Minibinder variants against a gammaproteobacterial ParB/Sulfiredoxin domain-containing protein

The target is a ParB/Sulfiredoxin domain-containing protein from Gammaproteobacteria.

Target sequence: MYRLELINTDVIQVTEEHIQERVNWLEDKIKKEELWRVPLLLECNTFAIMDGHHRYEVAKRLGLKRVPAILLSYNSKNVQVTSWRNEFIINKDIVLEYISQKKMFPHKTTKHLITPYPKEIEIPLSFLY

Starting binder sequence: GKKELERKYKGMIEFYQREFKRILAKLAPLAKRGLPESEAFKKLMRELNLVYQKMHAALQAYKLAKYGPERAVEEAEKARERWN

Computed backbone of the complex, before any changes:
């Protein structure tokens, strides 16, 4: 059961490096549509990002005060995490340890699979400033 | 049959999308006035969340009817790539 929440942009913890060109592309798209369509997926206790690092960077660039999000637990059957890279062993415990230490992974390191993926929304950006 | 269920759930998704927009329209003036702690705002957010949950459930039922149970992982991968 996914609960949609509006989360203060300032409390969200970044856990993985982003790709600047992807942020640029996504910013242009969101600004043109003036809609937020996909909630961030955040760890429920720390607000650390499971999914949506590039969307979060766009929110910061636009000066949004809040973002739509769904809070999840790594203990949930809906959340699985593995590695994109064979040089990293990635599991729920390792990700939680990085979160607790305020450490960041290189880009495209953690592979979060959230099933089912949350339904898209259409929240006007004006609501989020 | 399968097509009948697909049409039913698509209609439910569309209905709840309209309800979601209706509730957002009621929330918008309260958000503009900076009243997120008001009881009216909290009540509307609870209604919005209920509608979202129903809409999400209808979408999952639609996907099951259209694609079957094996597509859930593939769908999540595609959605992640689209927005990350």
């Amino acid at each position: 059961m996914y609960r949609l929440e509006l989360i203060n942009t300032d409390v969200i913890q970044v856990t993985e490096e982003h790709i600047q060109e992807r942020v640029n592309w996504l910013e242009d798209k969101i600004k043109k549509e003036e809609l937020w369509r996909v909630p961030l997926l955040l760890e429920c206790n720390t607000f650390a990002i499971m999914d949506g690092h590039h969307r979060y960077e766009v929110a910061k660039r636009l000066g949004l005060k809040r973002v739509p999000a769904i809070l999840l637990s790594y203990n949930s059957k809906n959340v699985q995490v593995t590695s994109w890279r064979n040089e990293f062993i990635i599991n729920k415990d390792i990700v939680l340890e990085y979160i607790s230490q305020k450490k960041m992974f290189p880009h495209k390191t953690t592979k979060h699979l959230i099933t089912p993926y949350p339904k898209e929304i259409e929240i006007p950006l004006s609501f989020l400033y | 049959g399968k097509k009948e269920l697909e049409r039913k759930y698509k209609g439910m998704i569309e209905f709840y999308q309209r309800e979601f927009k209706r509730i957002l329209a009621k929330l918008a003036p309260l958000a503009k006035r900076g009243l997120p702690e008001s009881e009216a705002f909290k009540k509307l957010m609870r209604e919005l969340n209920l509608v979202y949950q129903k809409m999400h459930a209808a979408l999952q039922a639609y996907k099951l009817a259209k694609y079957g149970p094996e597509r859930a992982v593939e769908e999540a991968e595609k959605a992640r790539e689209r927005w990350n």

All structures and binding outcomes described here are computed predictions, and none has been checked by experiment.

The first mutant is N84Q, at the binder's C-terminus, where N84 hydrogen bonds to target D51 and, through its backbone, to target R22. It ranks about level with its parent, the starting design. Glutamine keeps both bonds and also reaches target W84, so either amide seems to serve. Only mutants that rank better replace the parent, and this one is set aside.

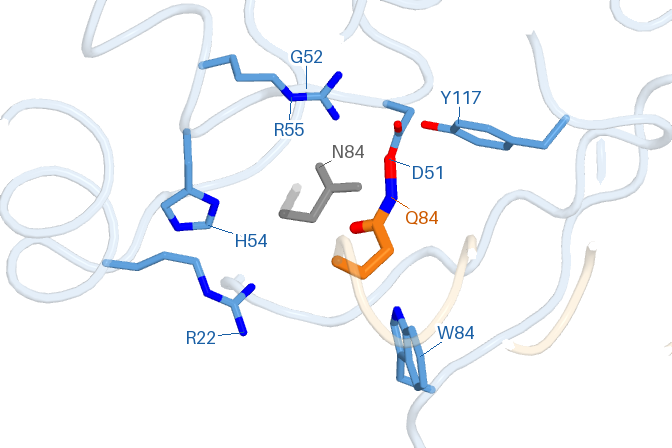
N84Q, with the old side chain in gray, the new one in orange, and target residues including R22, D51 and W84 in blue. Dashes in these pictures mark polar contacts in a single prediction; the text goes by what most predictions agree on, which may be fewer bonds.

Y52I changes a helix 2 tyrosine that lies against target L4, I70, K119 and I121 and hydrogen bonds to the K119 backbone. The mutant comes out far behind in the prediction and is dropped. It cannot be placed reliably on the target, so its contacts are unknown. Isoleucine is shorter and has no hydroxyl, which suggests that this site needs more than a merely hydrophobic residue.

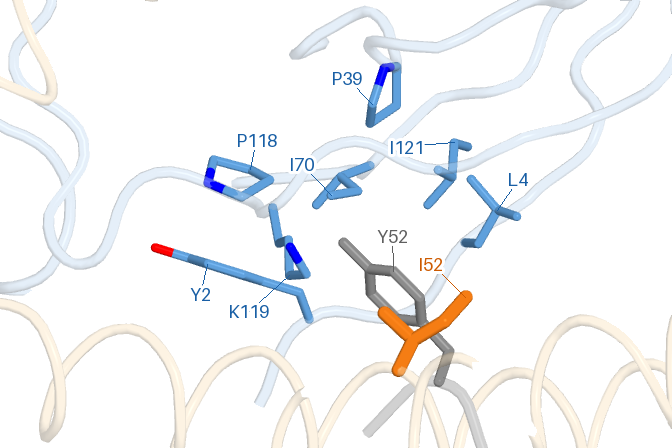
Y52I, shown with target L4, I70, K119 and I121.

H56Y+Q60E alters two residues a turn apart on helix 2. H56 touches target Y2, P116, P118 and K119, while Q60 rests on P116. The pair ranks far worse and is discarded. Y56 keeps the histidine's partners and adds hydrogen bonds to the backbone of target P116 and Y117, and E60 stays on P116. These contacts do not explain the drop, and this mutant alone cannot separate the two mutations.

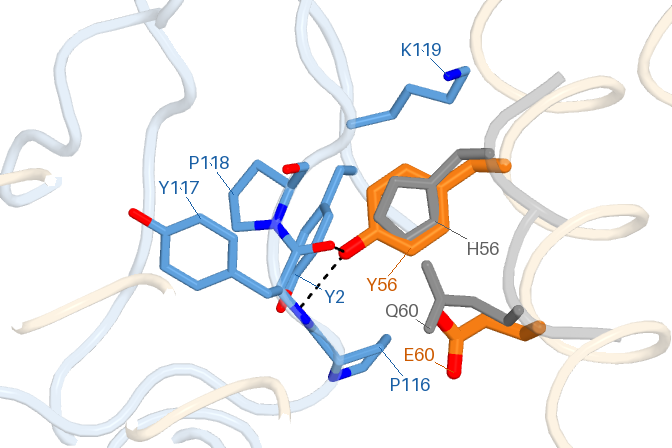
H56Y+Q60E beside target Y2 and the segment from P116 to K119.

R80L+R82Q replaces two arginines in helix 3, where R80 leans on target W84 and the backbone of R82 hydrogen bonds to target R22. The ranking hardly moves, and the parent stays. Neither new residue holds a steady contact with the target, so the two lost contacts probably contribute little in this design.

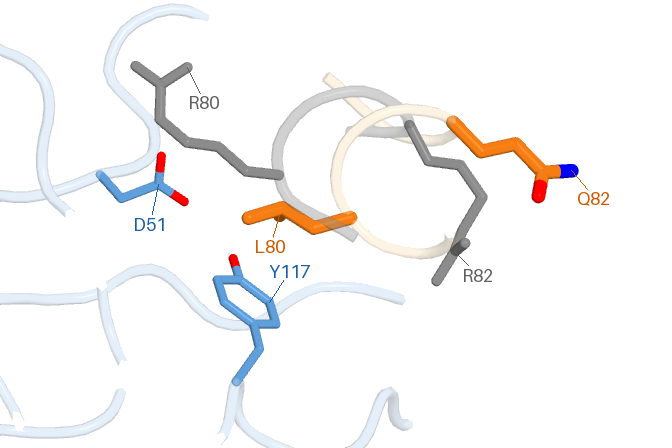
R80L+R82Q near target D51 and Y117, with the parent laid onto the mutant's pose.

A72S adds a hydroxyl to a helix 3 residue that only grazes target T115. The prediction is essentially a tie, and alanine is retained. Serine makes the same faint contact, apparently too peripheral for the added polarity to matter.

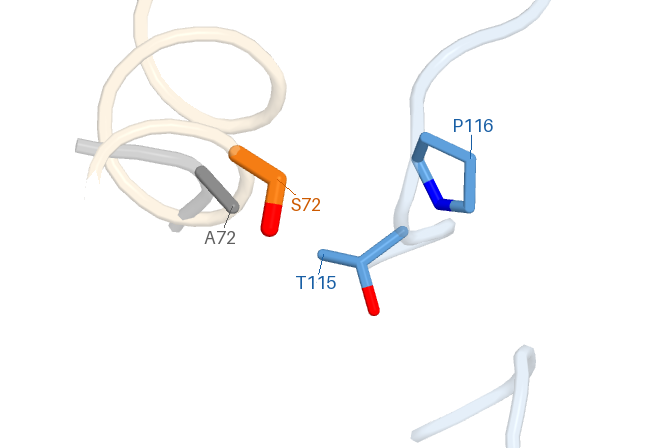
A72S next to target T115 and P116.

In helix 1, A28W puts a large ring in place of an alanine that sits against target F127. This mutant ranks about the same as the parent and is not kept. Tryptophan touches both S126 and F127 of the target. There seems to be room for bulk here, but little reward for it.

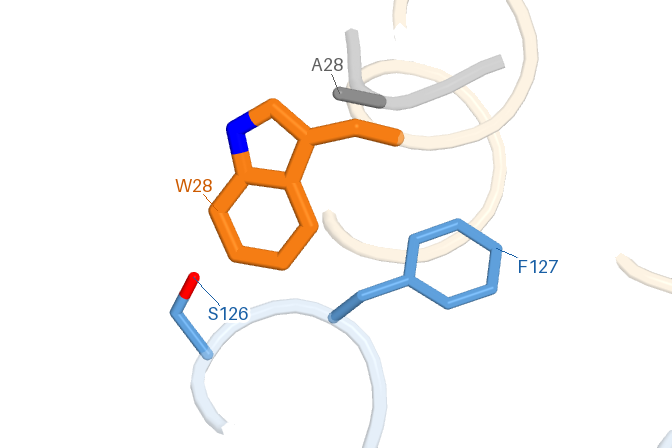
A28W with target S126 and F127.

W83M changes the end of helix 3, where tryptophan contacts target L26, R37, V38 and R55 and hydrogen bonds to E120. The mutant comes out ahead in the prediction and becomes the parent. Methionine lies against target V38, R55 and Y117, and its backbone hydrogen bonds to R55. The backbone of binder N84 also gains a bond to target H54. A slimmer, flexible side chain may let the binder's tail settle more comfortably, making up for the lost bond to E120.

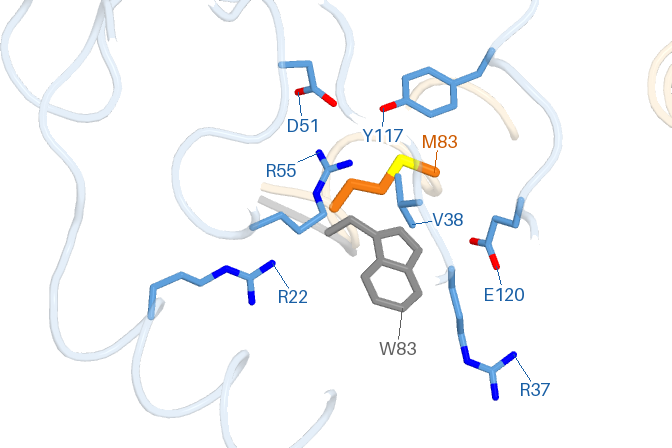
W83M among target R37, V38, R55, Y117 and E120.

L48P+N84A combines a change at L48 in helix 2, which just brushes target L4, with one at N84, whose backbone now bonds to target H54. It ranks worse than the parent and is dropped. P48 has no lasting target contact, and A84 only skims target R22 and R55. Elsewhere a few contacts appear, but binder F20, L24 and M45 lose their packing on target I123, F127 and L6, respectively. Proline may distort helix 2, although the effect of N84A cannot be separated out.

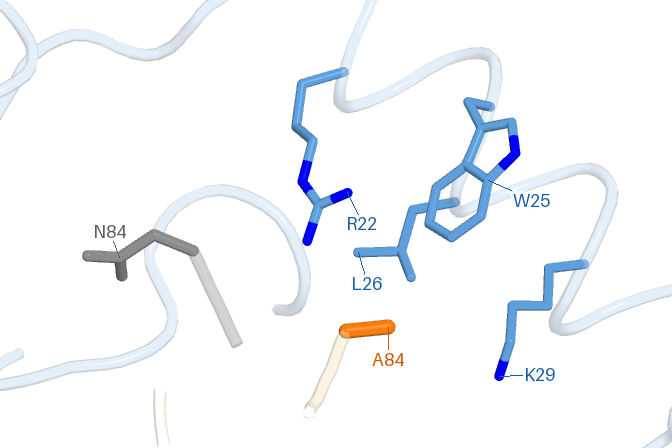
N84A near target R22, W25, L26 and K29, with the parent laid onto the mutant's pose.

N49R lengthens a helix 2 residue that touches target R3 and L4 and hydrogen bonds to the L4 backbone. It ranks better and is carried forward with W83M. Arginine keeps the bond to L4 and forms a salt bridge with target E5. Nearby packing shifts too, with binder Y52 gaining target Y2, and binder F20 and L24 leaving target I123. The likely benefit is a long, positive side chain that can pair with the acidic residue on this target strand.

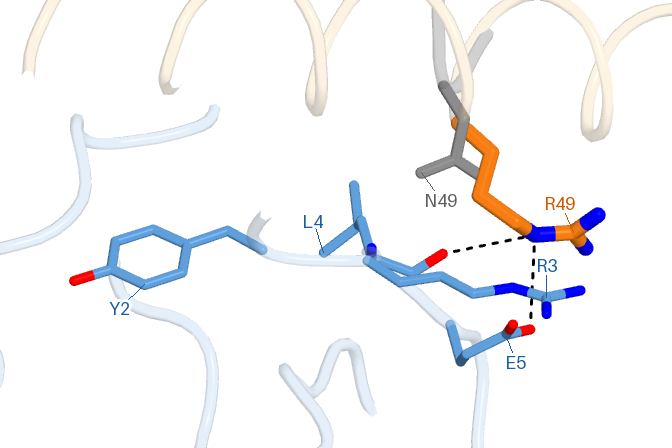
N49R alongside target Y2, R3, L4 and E5.

L24V shortens a helix 1 residue in contact with target F127. The mutant comes out roughly even with the parent, so leucine stays. Valine still reaches F127 and adds target P124, while binder F20 regains target I123. This nonpolar patch appears to accept either aliphatic side chain.

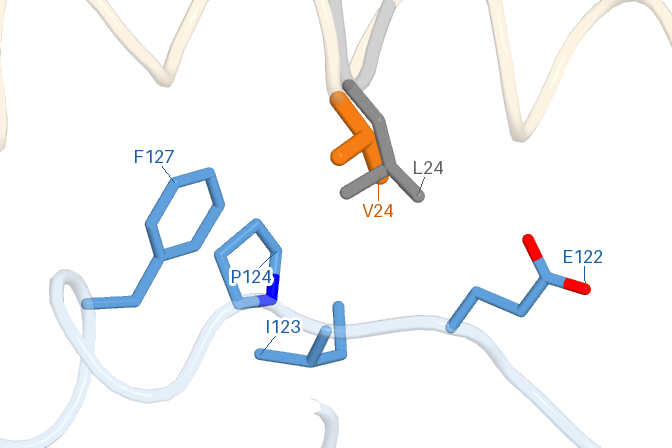
L24V with target E122, I123, P124 and F127.

Q60E is next made on its own, at a glutamine that now touches target M1 and P116. It ranks far worse and is not adopted. Glutamate keeps only P116 and finds no charged partner. Binder R49 also loses its bond to the target L4 backbone, and other packing contacts are exchanged. An unpaired negative charge against a nonpolar surface is a plausible cost, and it may also have burdened H56Y+Q60E.

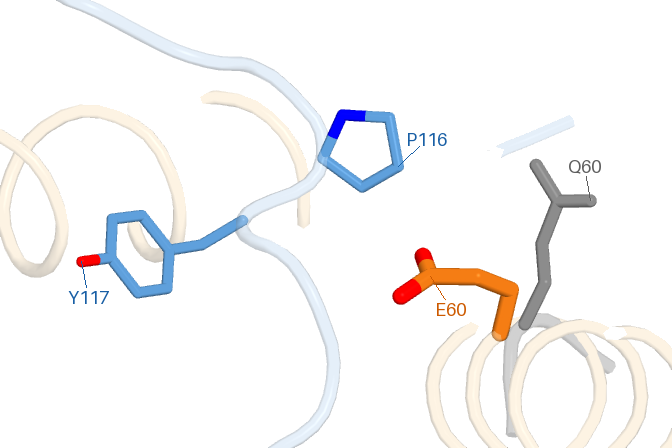
Q60E near target P116 and Y117, with the parent laid onto the mutant's pose.

H56M+Q60E pairs the same glutamate with a methionine one turn earlier. In the parent, H56 touches target Y2, P118 and K119 and hydrogen bonds to the K119 backbone, and Q60 touches target M1 and P116. The pair comes out ahead in the prediction, and both mutations join the parent. M56 keeps the histidine's packing without its hydrogen bond. E60, still on P116, now forms a salt bridge with target K77 and a hydrogen bond to target N78, while binder I13 and Q17 gain contact with target K119. Since Q60E alone ranks far worse on the same parent, H56M is what makes the glutamate acceptable, perhaps by letting the helix sit where the charge finds a partner. H56M is not tested without Q60E.

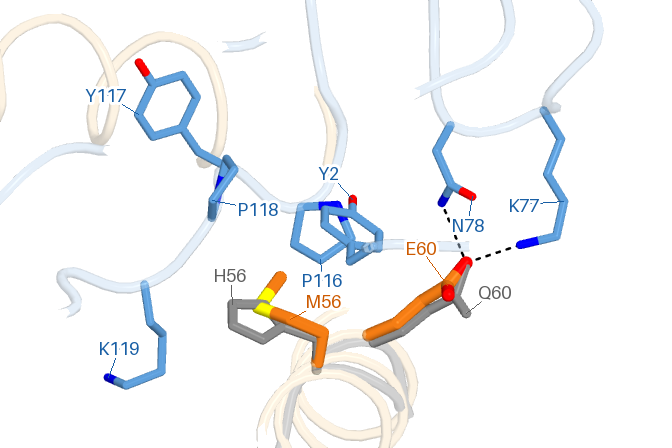
H56M+Q60E with target Y2, K77, N78, P116, P118 and K119.

R80M removes the charge from a helix 3 arginine that, in this parent, forms a salt bridge with target D51 and lies against target Y117. The mutant ranks worse, and arginine remains. Methionine touches target W84 and Y117 but cannot pair with D51. Losing the salt bridge is the probable cause, which also fits the neutral result of R80L+R82Q, whose parent lacks that bridge.

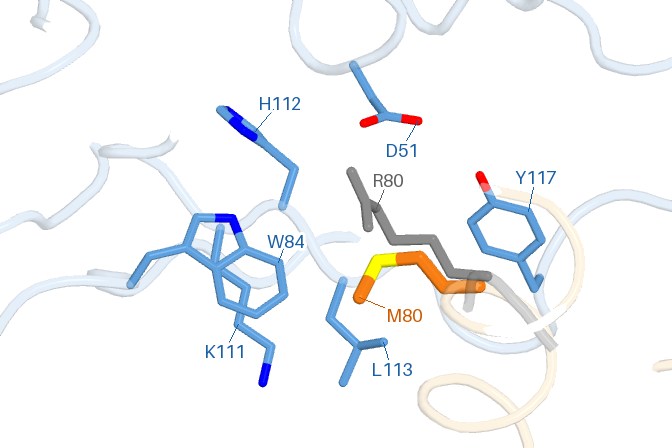
R80M among target D51, W84, L113 and Y117.

L48Y places an aromatic ring where the helix 2 leucine makes only glancing contact with target L4. The prediction puts it far behind the parent, and it is discarded. Tyrosine packs against target L4 and I123, but binder F20 loses L4, and binder I13 and Q17 lose target K119. The ring may be taking space that F20 needs and shifting helix 1.

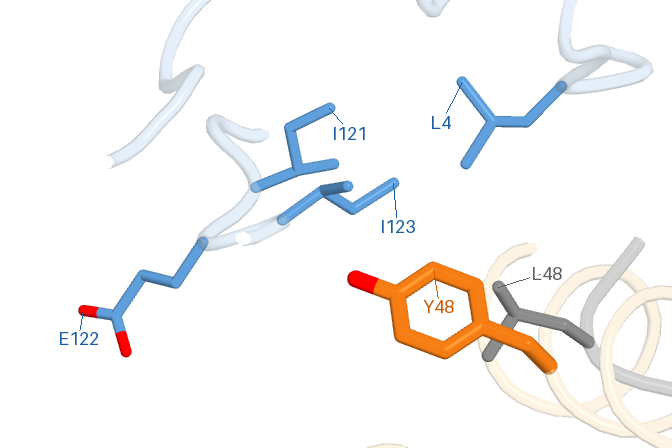
L48Y beside target L4, I121, E122 and I123.

E81R reverses the charge of a helix 3 residue with no persistent target contact. The ranking is practically unchanged, and the parent is kept. Arginine does not engage the target either, which is presumably why the charge makes little difference.

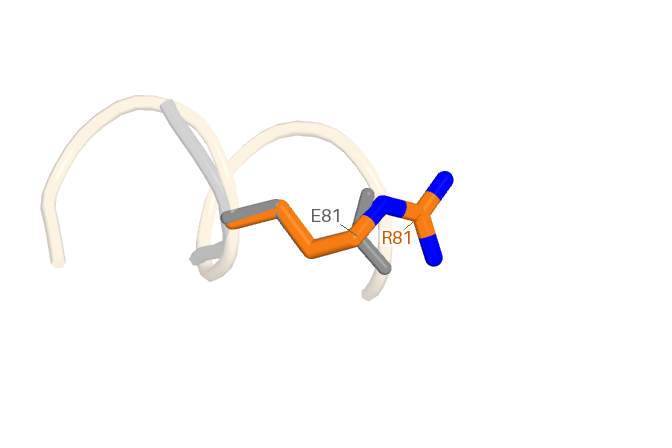
E81R, with no target residue close enough to be drawn.

M55L+E60K changes two helix 2 residues. M55 rests on target K119, and E60 bonds to target K77 and N78 while touching P116. This mutant ranks far worse and is dropped. L55 still touches K119, but K60 retains only P116, and binder P36 and E37 lose their contacts with target R66. Replacing a salt bridge with two like charges is the likeliest reason, though a contribution from M55L cannot be excluded.

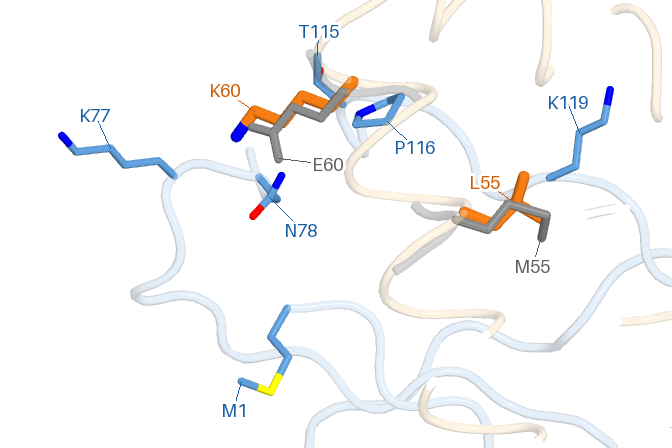
M55L+E60K with target K77, N78, P116 and K119.

The best design of the series is N49R+H56M+Q60E+W83M. It ranks far better than the starting binder, and its interface is predicted with confidence.

Final binder sequence: GKKELERKYKGMIEFYQREFKRILAKLAPLAKRGLPESEAFKKLMRELRLVYQKMMAALEAYKLAKYGPERAVEEAEKARERMN

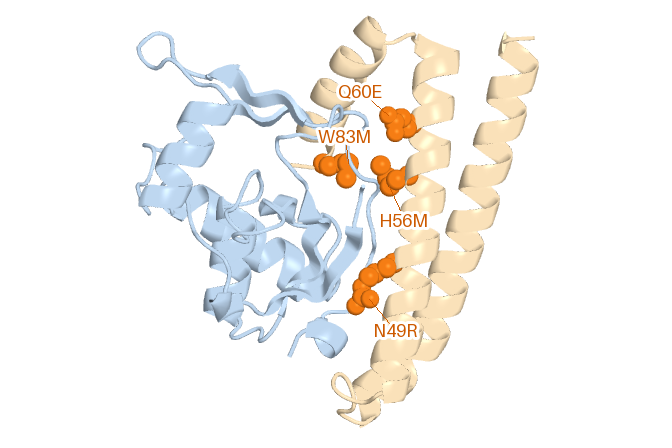
The whole final complex, with the target in pale blue, the binder in pale orange, and side chains that differ from the start as orange spheres.

The predictions favor a binder centered on helix 2, with tyrosine at 52 covering target L4, I70 and I121 and hydrogen bonding to the K119 backbone. Around it they favor charges that have partners: binder R49 with target E5, binder R80 with target D51, and binder E60 with target K77, the last seen only alongside methionine at 56. Methionine is also preferred over tryptophan at binder position 83, against target V38 and Y117. Helix 1 supplies nonpolar packing, with F20 on target L4 and I121, and L24, L27, A28 and A31 around target F127.

The substitutions L24V, A28W, A72S, E81R and N84Q are tolerated without predicted gain. The predictions argue against isoleucine at binder position 52, tyrosine at 48, an unpaired glutamate at 60, and removing R80 once it pairs with target D51. Proline at 48, tyrosine at 56 and lysine at 60 are also suspect, though each appears only in a double mutant. Added contacts do not by themselves improve predicted binding, and positions 56 and 60 are best chosen together.